# Fitting an antibody Fv to a phage tail assembly chaperone

The binder covers a mostly helical surface where hydrophobic side chains lie among acidic residues and short loops. The target is the Rhodobacter phage tail assembly chaperone protein (E, or 41 or 14). All structures and binding outcomes here are computed predictions, and none comes from an assay.

Target sequence: MSRRGEGEAAFTFKGADYRLVIDFNALADFEDQIGENAFARLDRSLDVPLTAVEQRAFLWAALRDQHPQIDLRAAGKMVKAGRLAFRAALASFLAEPETGEEEEEEEGAGESGGGK

Starting Fv: VH: QVQLQQSDAELVKPGASVKISCKASGYTYRINVIHWVKQKPEQGLEWIGYIFIKYGYTKYNEKFKGKATLTADKSSSTAYMQLNSLTSEDSAVYFCKMNNNDYWGQGTTLTVSS VL: DIVMTQSQKFMSTSLGNRVSVTCKASQNVKENLAWFQQKPGQSPKTLIYSASKRHSGVPDRFTGSGSGTDFTLTINNVQSEDLAEYFCQQDFSSPETFGGGTKLEIK

Predicted structure:
């Protein structure tokens, strides 16, 4: 029985498994890369989708906890393969309680796939 | 309908502390970050900081570090701002607002008088 | 810190006219700019976000334009209820900062 953490997801790229962790450190690293307030930028992403450069930056930031050896350019090569896992991790990190009377977590994104 | 309901006005003495609340209700947000803003009569607006209610993560304007402490109660969707070591310079109206600039609270007037 | 400058503190106009409120950022803030309306004795209300997008319920006679460092709030067909102070704010980087405000007077 697999446990899911908020802001976590996994994907496969070229036969290897990668785990994403979106947490406070990932947000700080993303903010440093884009040079602007991360929450404000993410809030606006509904109207102005993240650019390819921003997507790479955030994917890189999310990989650092489990894969600190992956640099920005290497993360860029993984953007397509990791897109669904990244969206799931981000959604589960950002998910809000519906009202505040009961604190029900939204079901987190599932792990995207198995290893090869 | 989105509402940000703030606690009632406060009259306090210099040197005291006060805790102002901001309860969010009637909405569904993708990102629930509450900002705090100070407005003095005849003066502009000053940003104090924000709190991401879900995890209690904060960011502060350097000017207000040590003066303001932001906290939250996730279960009630309520943000709090505590102001310490009050002086007459802290007399102002304090607003909370949502990160996506949707709505402002009604304001809480703080009067610090000797 | 990014300084937001509203060079006109007061503006005066007549009903039905067009008025433009300007806001200048000391550095590039992209489109991360909002406009607020504050009537006497009231809390601010959001008019415009992301430089040009109207908030829910805001009449279409309010328009926002600009990006980078130069921003404009245009009020067409000014109505008596538009008597208020108007502020810009950048949320591009912390600390988030506000313009000094422009008070609109209706003759």

Numbering runs sequentially along each chain. Binder residues are marked VH or VL, and unmarked residues belong to the target. Each candidate is made from, and compared with, the parent sequence, meaning the best design so far.

## The CDR3 loops and their surroundings

VH Y57I + VL F92Q: keep or toss, binding-wise?

Toss; predicted binding worsens greatly. In the parent sequence, VH Y57 rests against F24, while VL F92 lies on E36 and shares a backbone hydrogen bond with N37. Losing both rings may remove useful packing, but the candidate cannot be placed reliably, so its contacts are unknown.

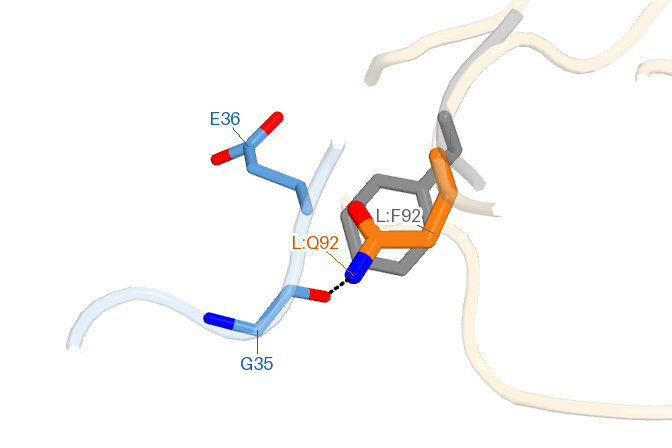
VL F92Q, with the old side chain in gray, the new one in orange, and target G35 and E36 in blue. Dashes in these pictures mark polar contacts in a single prediction; the text follows the consensus of the predictions, so the two can differ.

What happens to affinity when VH Y27K + VH N100S is introduced?

Predicted affinity rises, and this candidate becomes the parent sequence. VH position 27 has no lasting target contact before or after, and VH S100 gives up a faint touch on D43. Elsewhere, VH N32 gains a hydrogen bond to E96, VH F52 meets L94, and VH K54 settles against F93. The benefit may therefore be indirect.

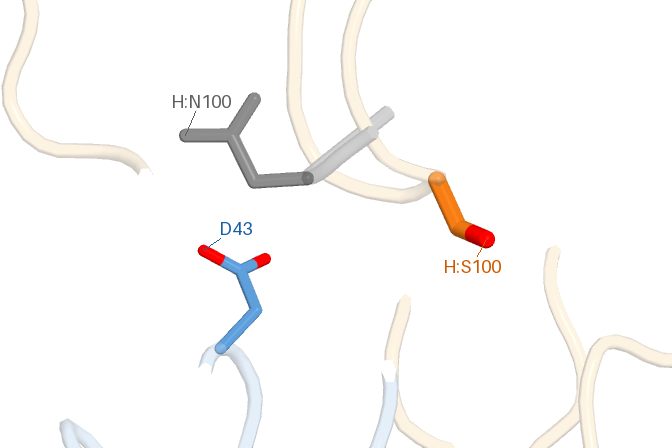
VH N100S beside target D43.

Does VH N99D + VL E96D disrupt association with the target?

Yes, modelled association is severely disrupted. VH position 99 still grazes D43 and now also F39, while VL position 96 still brushes N37. These small changes explain little, though a new carboxylate near D43 could be repelled.

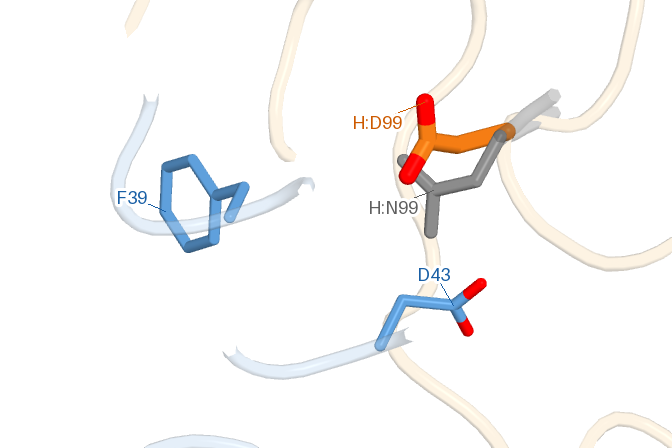
VH N99D with target F39 and D43.

Suppose VL Y49K + VL D91Q is introduced. What happens to binding?

Binding is predicted to decrease. VL D91 lies against A40 and hydrogen-bonds to N37 through its backbone, whereas glutamine only skims both. Framework position VL 49 hardly reaches D47 either way, so the loosened CDR-L3 contact seems the likelier cause.

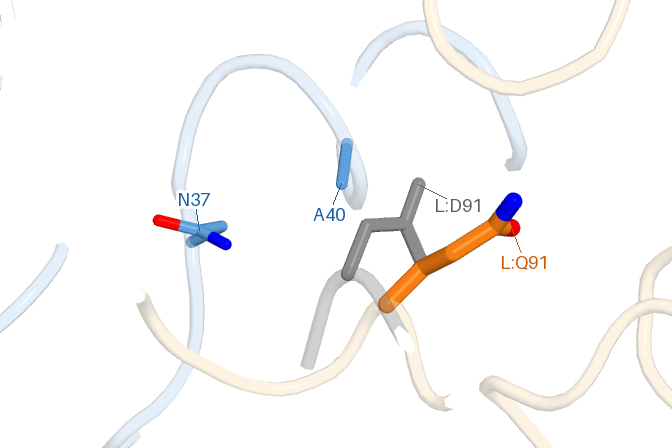
VL D91Q with target N37 and A40.

## The aromatic residues of CDR-H2

Would dropping VH Y29F + VH N32K + VH Y57W from the panel mean missing a better binder?

Yes; it is predicted to bind better and becomes the parent sequence. VH Y57 covers F24 and F93, and the larger tryptophan extends to D23 and L27 as well. VH K32 stays against E96 without the asparagine's hydrogen bond, and VH position 29 still grazes L46. Broader aromatic packing is a plausible reason, although the three mutations are not separated.

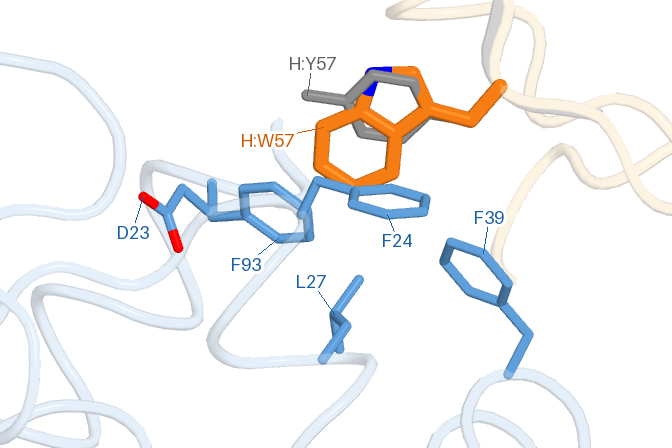
VH Y57W with target D23, F24, L27, F39 and F93, the old binder laid onto the new pose.

How is the binding outcome of VH F52V + VL F92W best characterised?

Greatly impaired binding is predicted. VH F52 normally touches both F39 and F93, a span valine may be too short to bridge. Tryptophan adds bulk where VL F92 meets E36. No dependable bound arrangement emerges to show which matters.

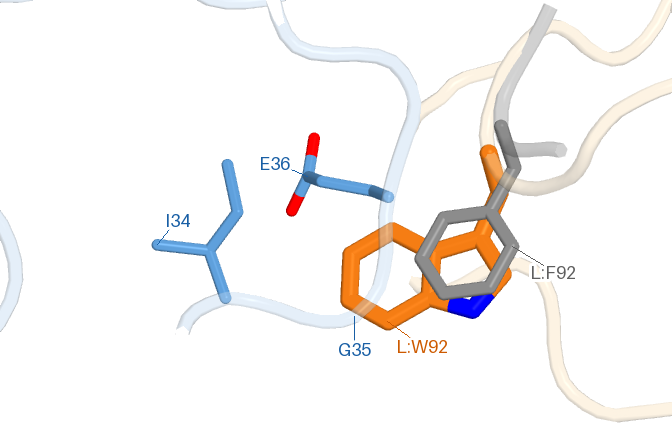
VL F92W near target I34, G35 and E36, the candidate laid onto the earlier pose.

VH Y55H + VL F92W: keep or toss?

Toss; computed binding worsens sharply. VH H55 keeps the contact with F93 but loses tyrosine's hydrogen bond to E6. VL W92 retains the E36 and N37 contacts and adds packing and a hydrogen bond at G35, yet the salt bridge from VL K30 to E36 disappears. The polar losses may outweigh the gains.

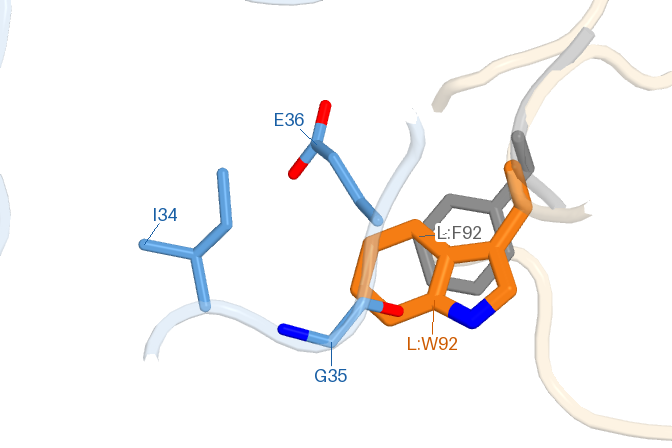
VL F92W with target I34, G35 and E36.

What happens to affinity with VH W57Y + VL S50V?

Predicted affinity falls. Tyrosine at VH 57 touches F24 and F39 but gives up D23, L27 and F93. VL V50 sits more firmly against R44 than serine does. The result again suggests that the larger ring is useful, though the VL mutation may contribute.

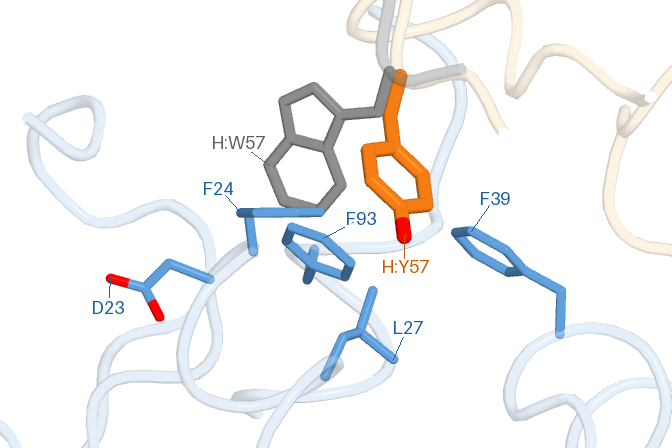
VH W57Y with target D23, F24, L27, F39 and F93.

## The helix from L42 to D47

Does VH R30W + VL Y49G disrupt association?

No, predicted association is about the same, and the parent sequence stays. VH R30 forms salt bridges with D43 and D47. Tryptophan gives these up but adds packing against L42 and L94, and hydrogen-bonds to the backbone of L42 instead of D43. VL G49 has no stable contact, the pose shifts, and VH I31 leaves D43. New packing may roughly offset the lost charge pairing.

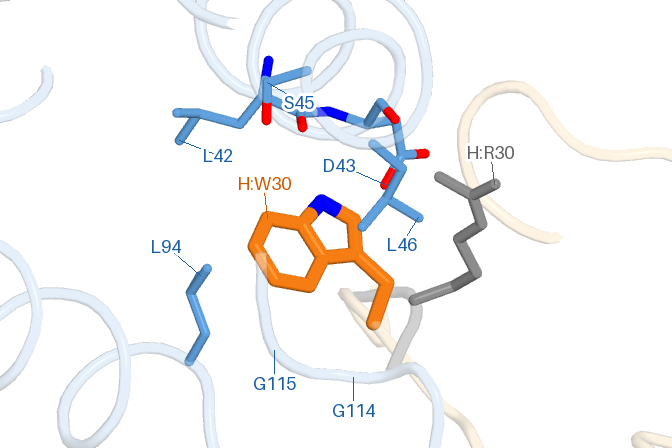
VH R30W with target residues including L42, D43, L46 and L94.

If VL N32S + VL Y49P is introduced, what happens to binding?

Predicted binding increases, and both mutations join the parent sequence. VL S32 keeps the hydrogen bond to R44 but drops the one to E36, while VL P49 loses a marginal touch on D47. These losses do not explain the gain. It may arise at VH N99, which trades packing against D43 for packing against F39 and a hydrogen bond to the F39 backbone.

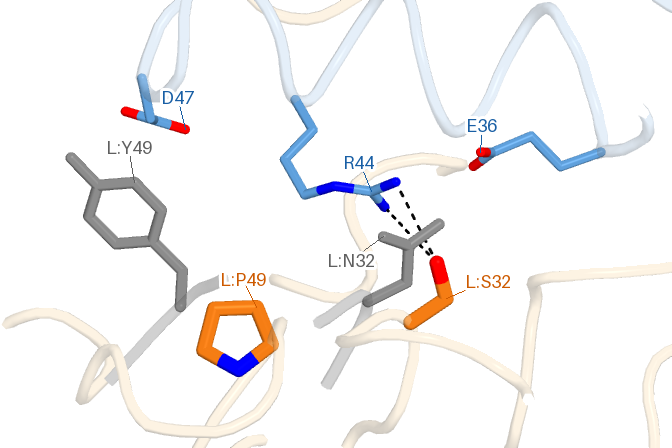
VL N32S + VL Y49P with target E36, R44 and D47.

## Around F39

Would leaving out VH V33P + VH Y50F + VL S50D mean missing a better binder?

No, drop it; predicted binding declines steeply. Both VH positions still touch F39. VL D50 presses closer to R44 but brings its negative charge near D47. The binder shifts, and VH R30 loses its hold on D43. Repulsion, proline's backbone constraint or the missing tyrosine hydroxyl could each contribute.

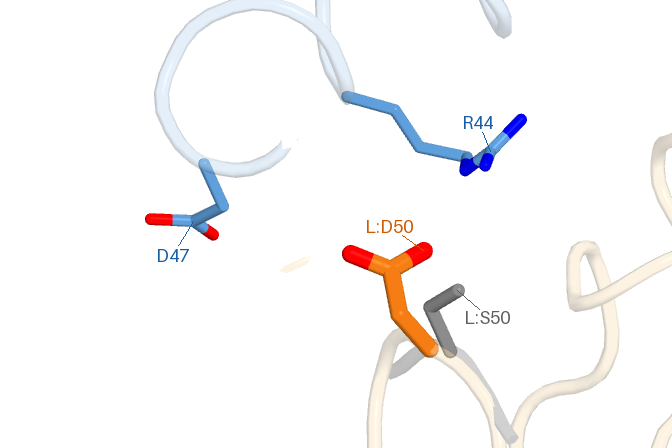
VL S50D with target R44 and D47.

What is the binding outcome of VH F29V + VH V33S + VH Y50L?

Modelled binding is severely impaired. VH S33 and VH L50 both lose contact with F39, and in the altered pose VH N99 lets go of it too. VH V29 only brushes L46 and K116. Removing so much packing from the F39 ring probably accounts for the decline.

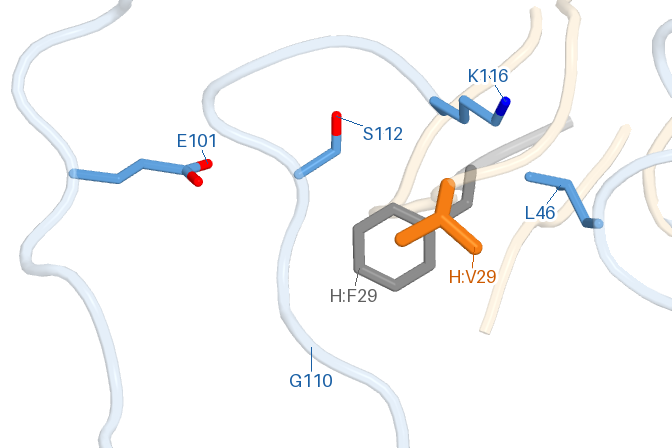
VH F29V with target residues including L46 and K116.

VH V33G + VL F92I: keep or toss, as far as binding goes?

Toss; binding is expected to be far worse. VL I92 preserves the E36 packing and the backbone bond with N37. Glycine at VH 33 has no side chain to offer F39, and as the binder moves, VH I31 and VH N99 also stop packing there. The valine may support this whole cluster.

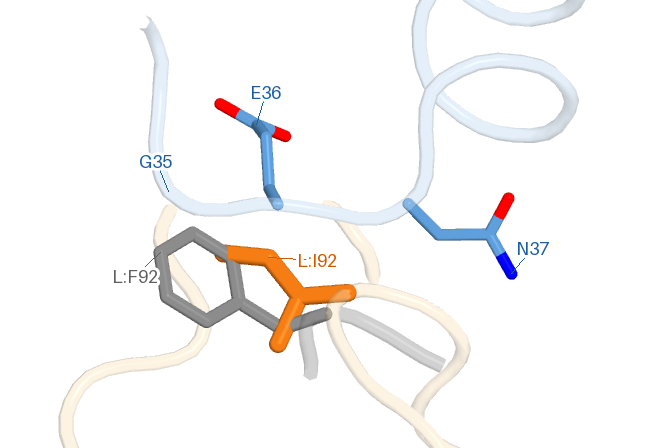
VL F92I with target G35, E36 and N37.

## Around F93, L94 and E6

What happens to affinity when VH I31L + VH K54T is introduced?

Computed affinity falls. VH L31 keeps most of isoleucine's contacts but misses L42 in a shifted pose. VH K54 forms a salt bridge with E6 and hydrogen bonds to the backbone of S92, F93 and A95, all of which threonine loses. Lysine's reach and charge probably matter here.

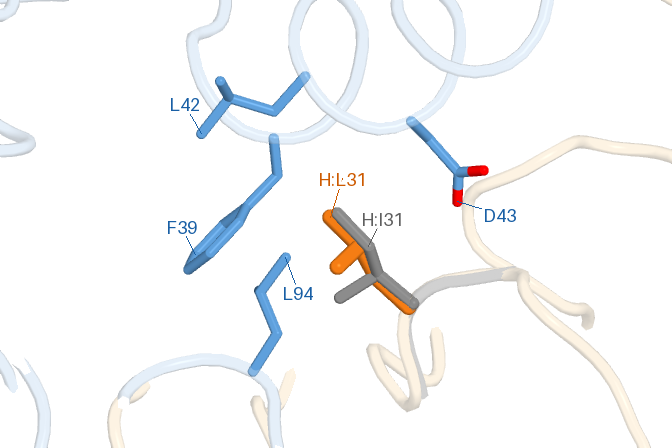
VH I31L with target F39, L42, D43 and L94, the old binder laid onto the new pose.

Does VH I31D + VH Y55H disrupt association?

Yes, association is predicted to weaken. VH I31 nestles among F39, L42, D43 and L94, whereas aspartate, likely a poor match for this oily and acidic patch, makes no lasting contact. VH H55 keeps F93 but loses S2 and the bond to E6. The pose changes and VH F29 moves onto F39, L42 and D43, perhaps compensating in part.

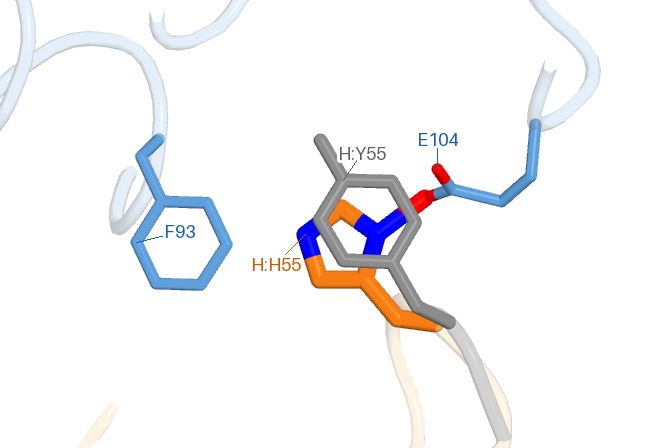
VH Y55H with target F93 and E104, the old binder laid onto the new pose.

## Polar contacts from E31 to D47

Suppose VH V33F + VL D91Q goes in. What happens to binding?

Predicted binding decreases greatly. VH F33 still touches F39, but the binder is displaced and VH R30 parts from D43. VL Q91 again reduces the N37 and A40 contacts to a light touch. Phenylalanine may be too bulky here, compounding the CDR-L3 loss.

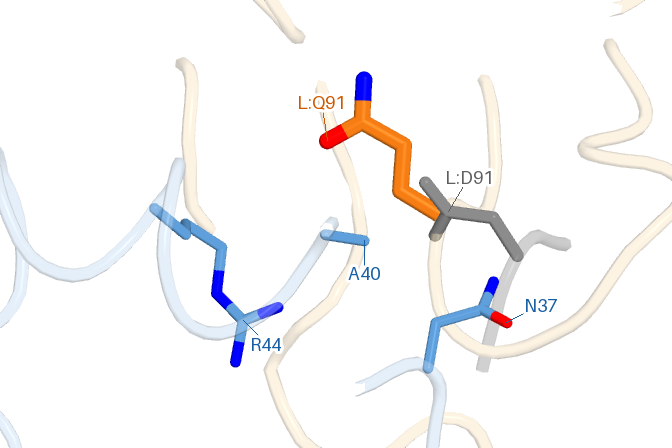
VL D91Q with target N37, A40 and R44.

Would dropping VH Y50D + VH N99D mean missing a better binder?

No; modelled binding declines sharply. VH D50 loses tyrosine's contact with F39. VH D99 gives up packing against F39 and hydrogen bonds to its backbone and to D43, leaving like charges close together at D43 in a shifted pose. Lost packing and repulsion are both plausible causes.

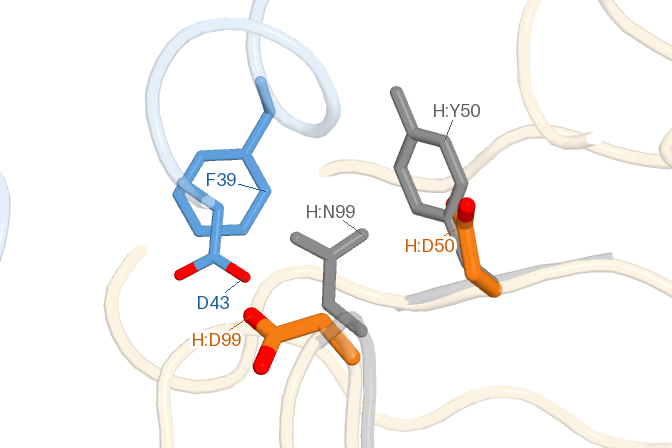
VH Y50D + VH N99D with target F39 and D43, the old binder laid onto the new pose.

How is the binding outcome of VH R30N + VH K59H best described?

Predicted binding is greatly impaired. In the parent sequence, VH R30 pairs with D43 and D47, and VH K59 with E31. The shorter, largely neutral replacements are unlikely to sustain those salt bridges, though the candidate's placement is too uncertain to confirm this.

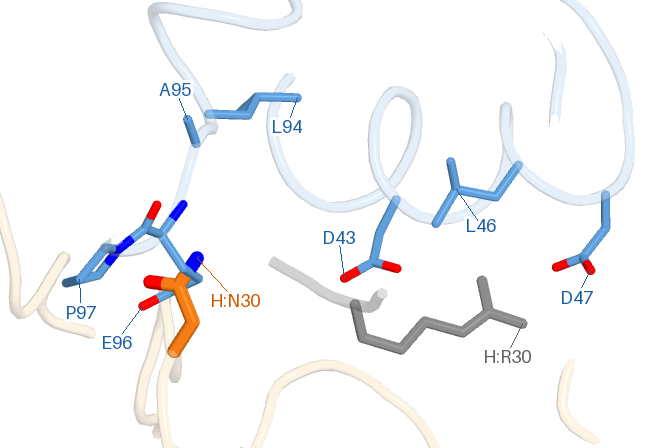
VH R30N with target residues including D43, L46 and D47, the candidate laid onto the earlier pose.

## The whole interface

Which design comes out best?

It carries VH Y27K + VH Y29F + VH N32K + VH Y57W + VH N100S + VL N32S + VL Y49P. It is predicted to bind far better than the starting Fv, and its interface is modelled with confidence.

Final Fv: VH: QVQLQQSDAELVKPGASVKISCKASGKTFRIKVIHWVKQKPEQGLEWIGYIFIKYGWTKYNEKFKGKATLTADKSSSTAYMQLNSLTSEDSAVYFCKMNSNDYWGQGTTLTVSS VL: DIVMTQSQKFMSTSLGNRVSVTCKASQNVKESLAWFQQKPGQSPKTLIPSASKRHSGVPDRFTGSGSGTDFTLTINNVQSEDLAEYFCQQDFSSPETFGGGTKLEIK

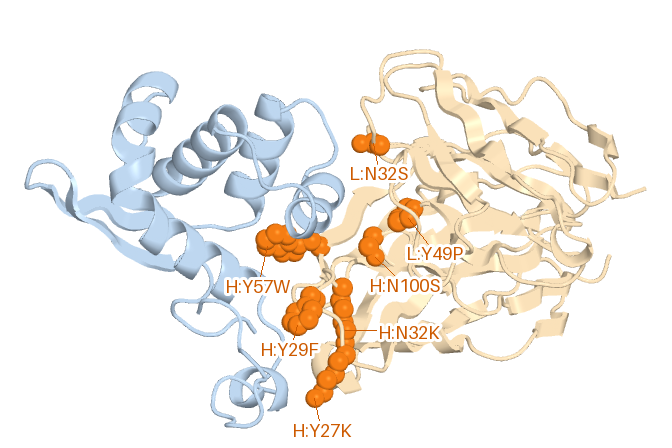
The final complex, with the target in pale blue, the binder in pale orange, and side chains that differ from the start as orange spheres.

What does this target want from a binder?

The predictions favor hydrophobic cover for F39, F93 and their neighbours: isoleucine at VH 31, a compact valine at VH 33, aromatic rings at VH 50 and 52, and tryptophan at VH 57.

Around that core, they favor long, positive side chains facing acids, with VH K54 at E6, VH K59 at E31, VL K30 at E36, and VH R30 at D43 and D47, although tryptophan may substitute at VH 30. The favored hydrogen bonds run from VH Y55 to E6, VH N99 to F39 and D43, VL S32 to R44, and VL D91, VL F92 and VL S94 to N37.

Because every candidate combines mutations, these preferences remain inferences. The predictions favor avoiding aspartate at VH 31, 50 and 99 or VL 50, much smaller or larger residues at VH 33, and changes that loosen the hold on E6 or N37.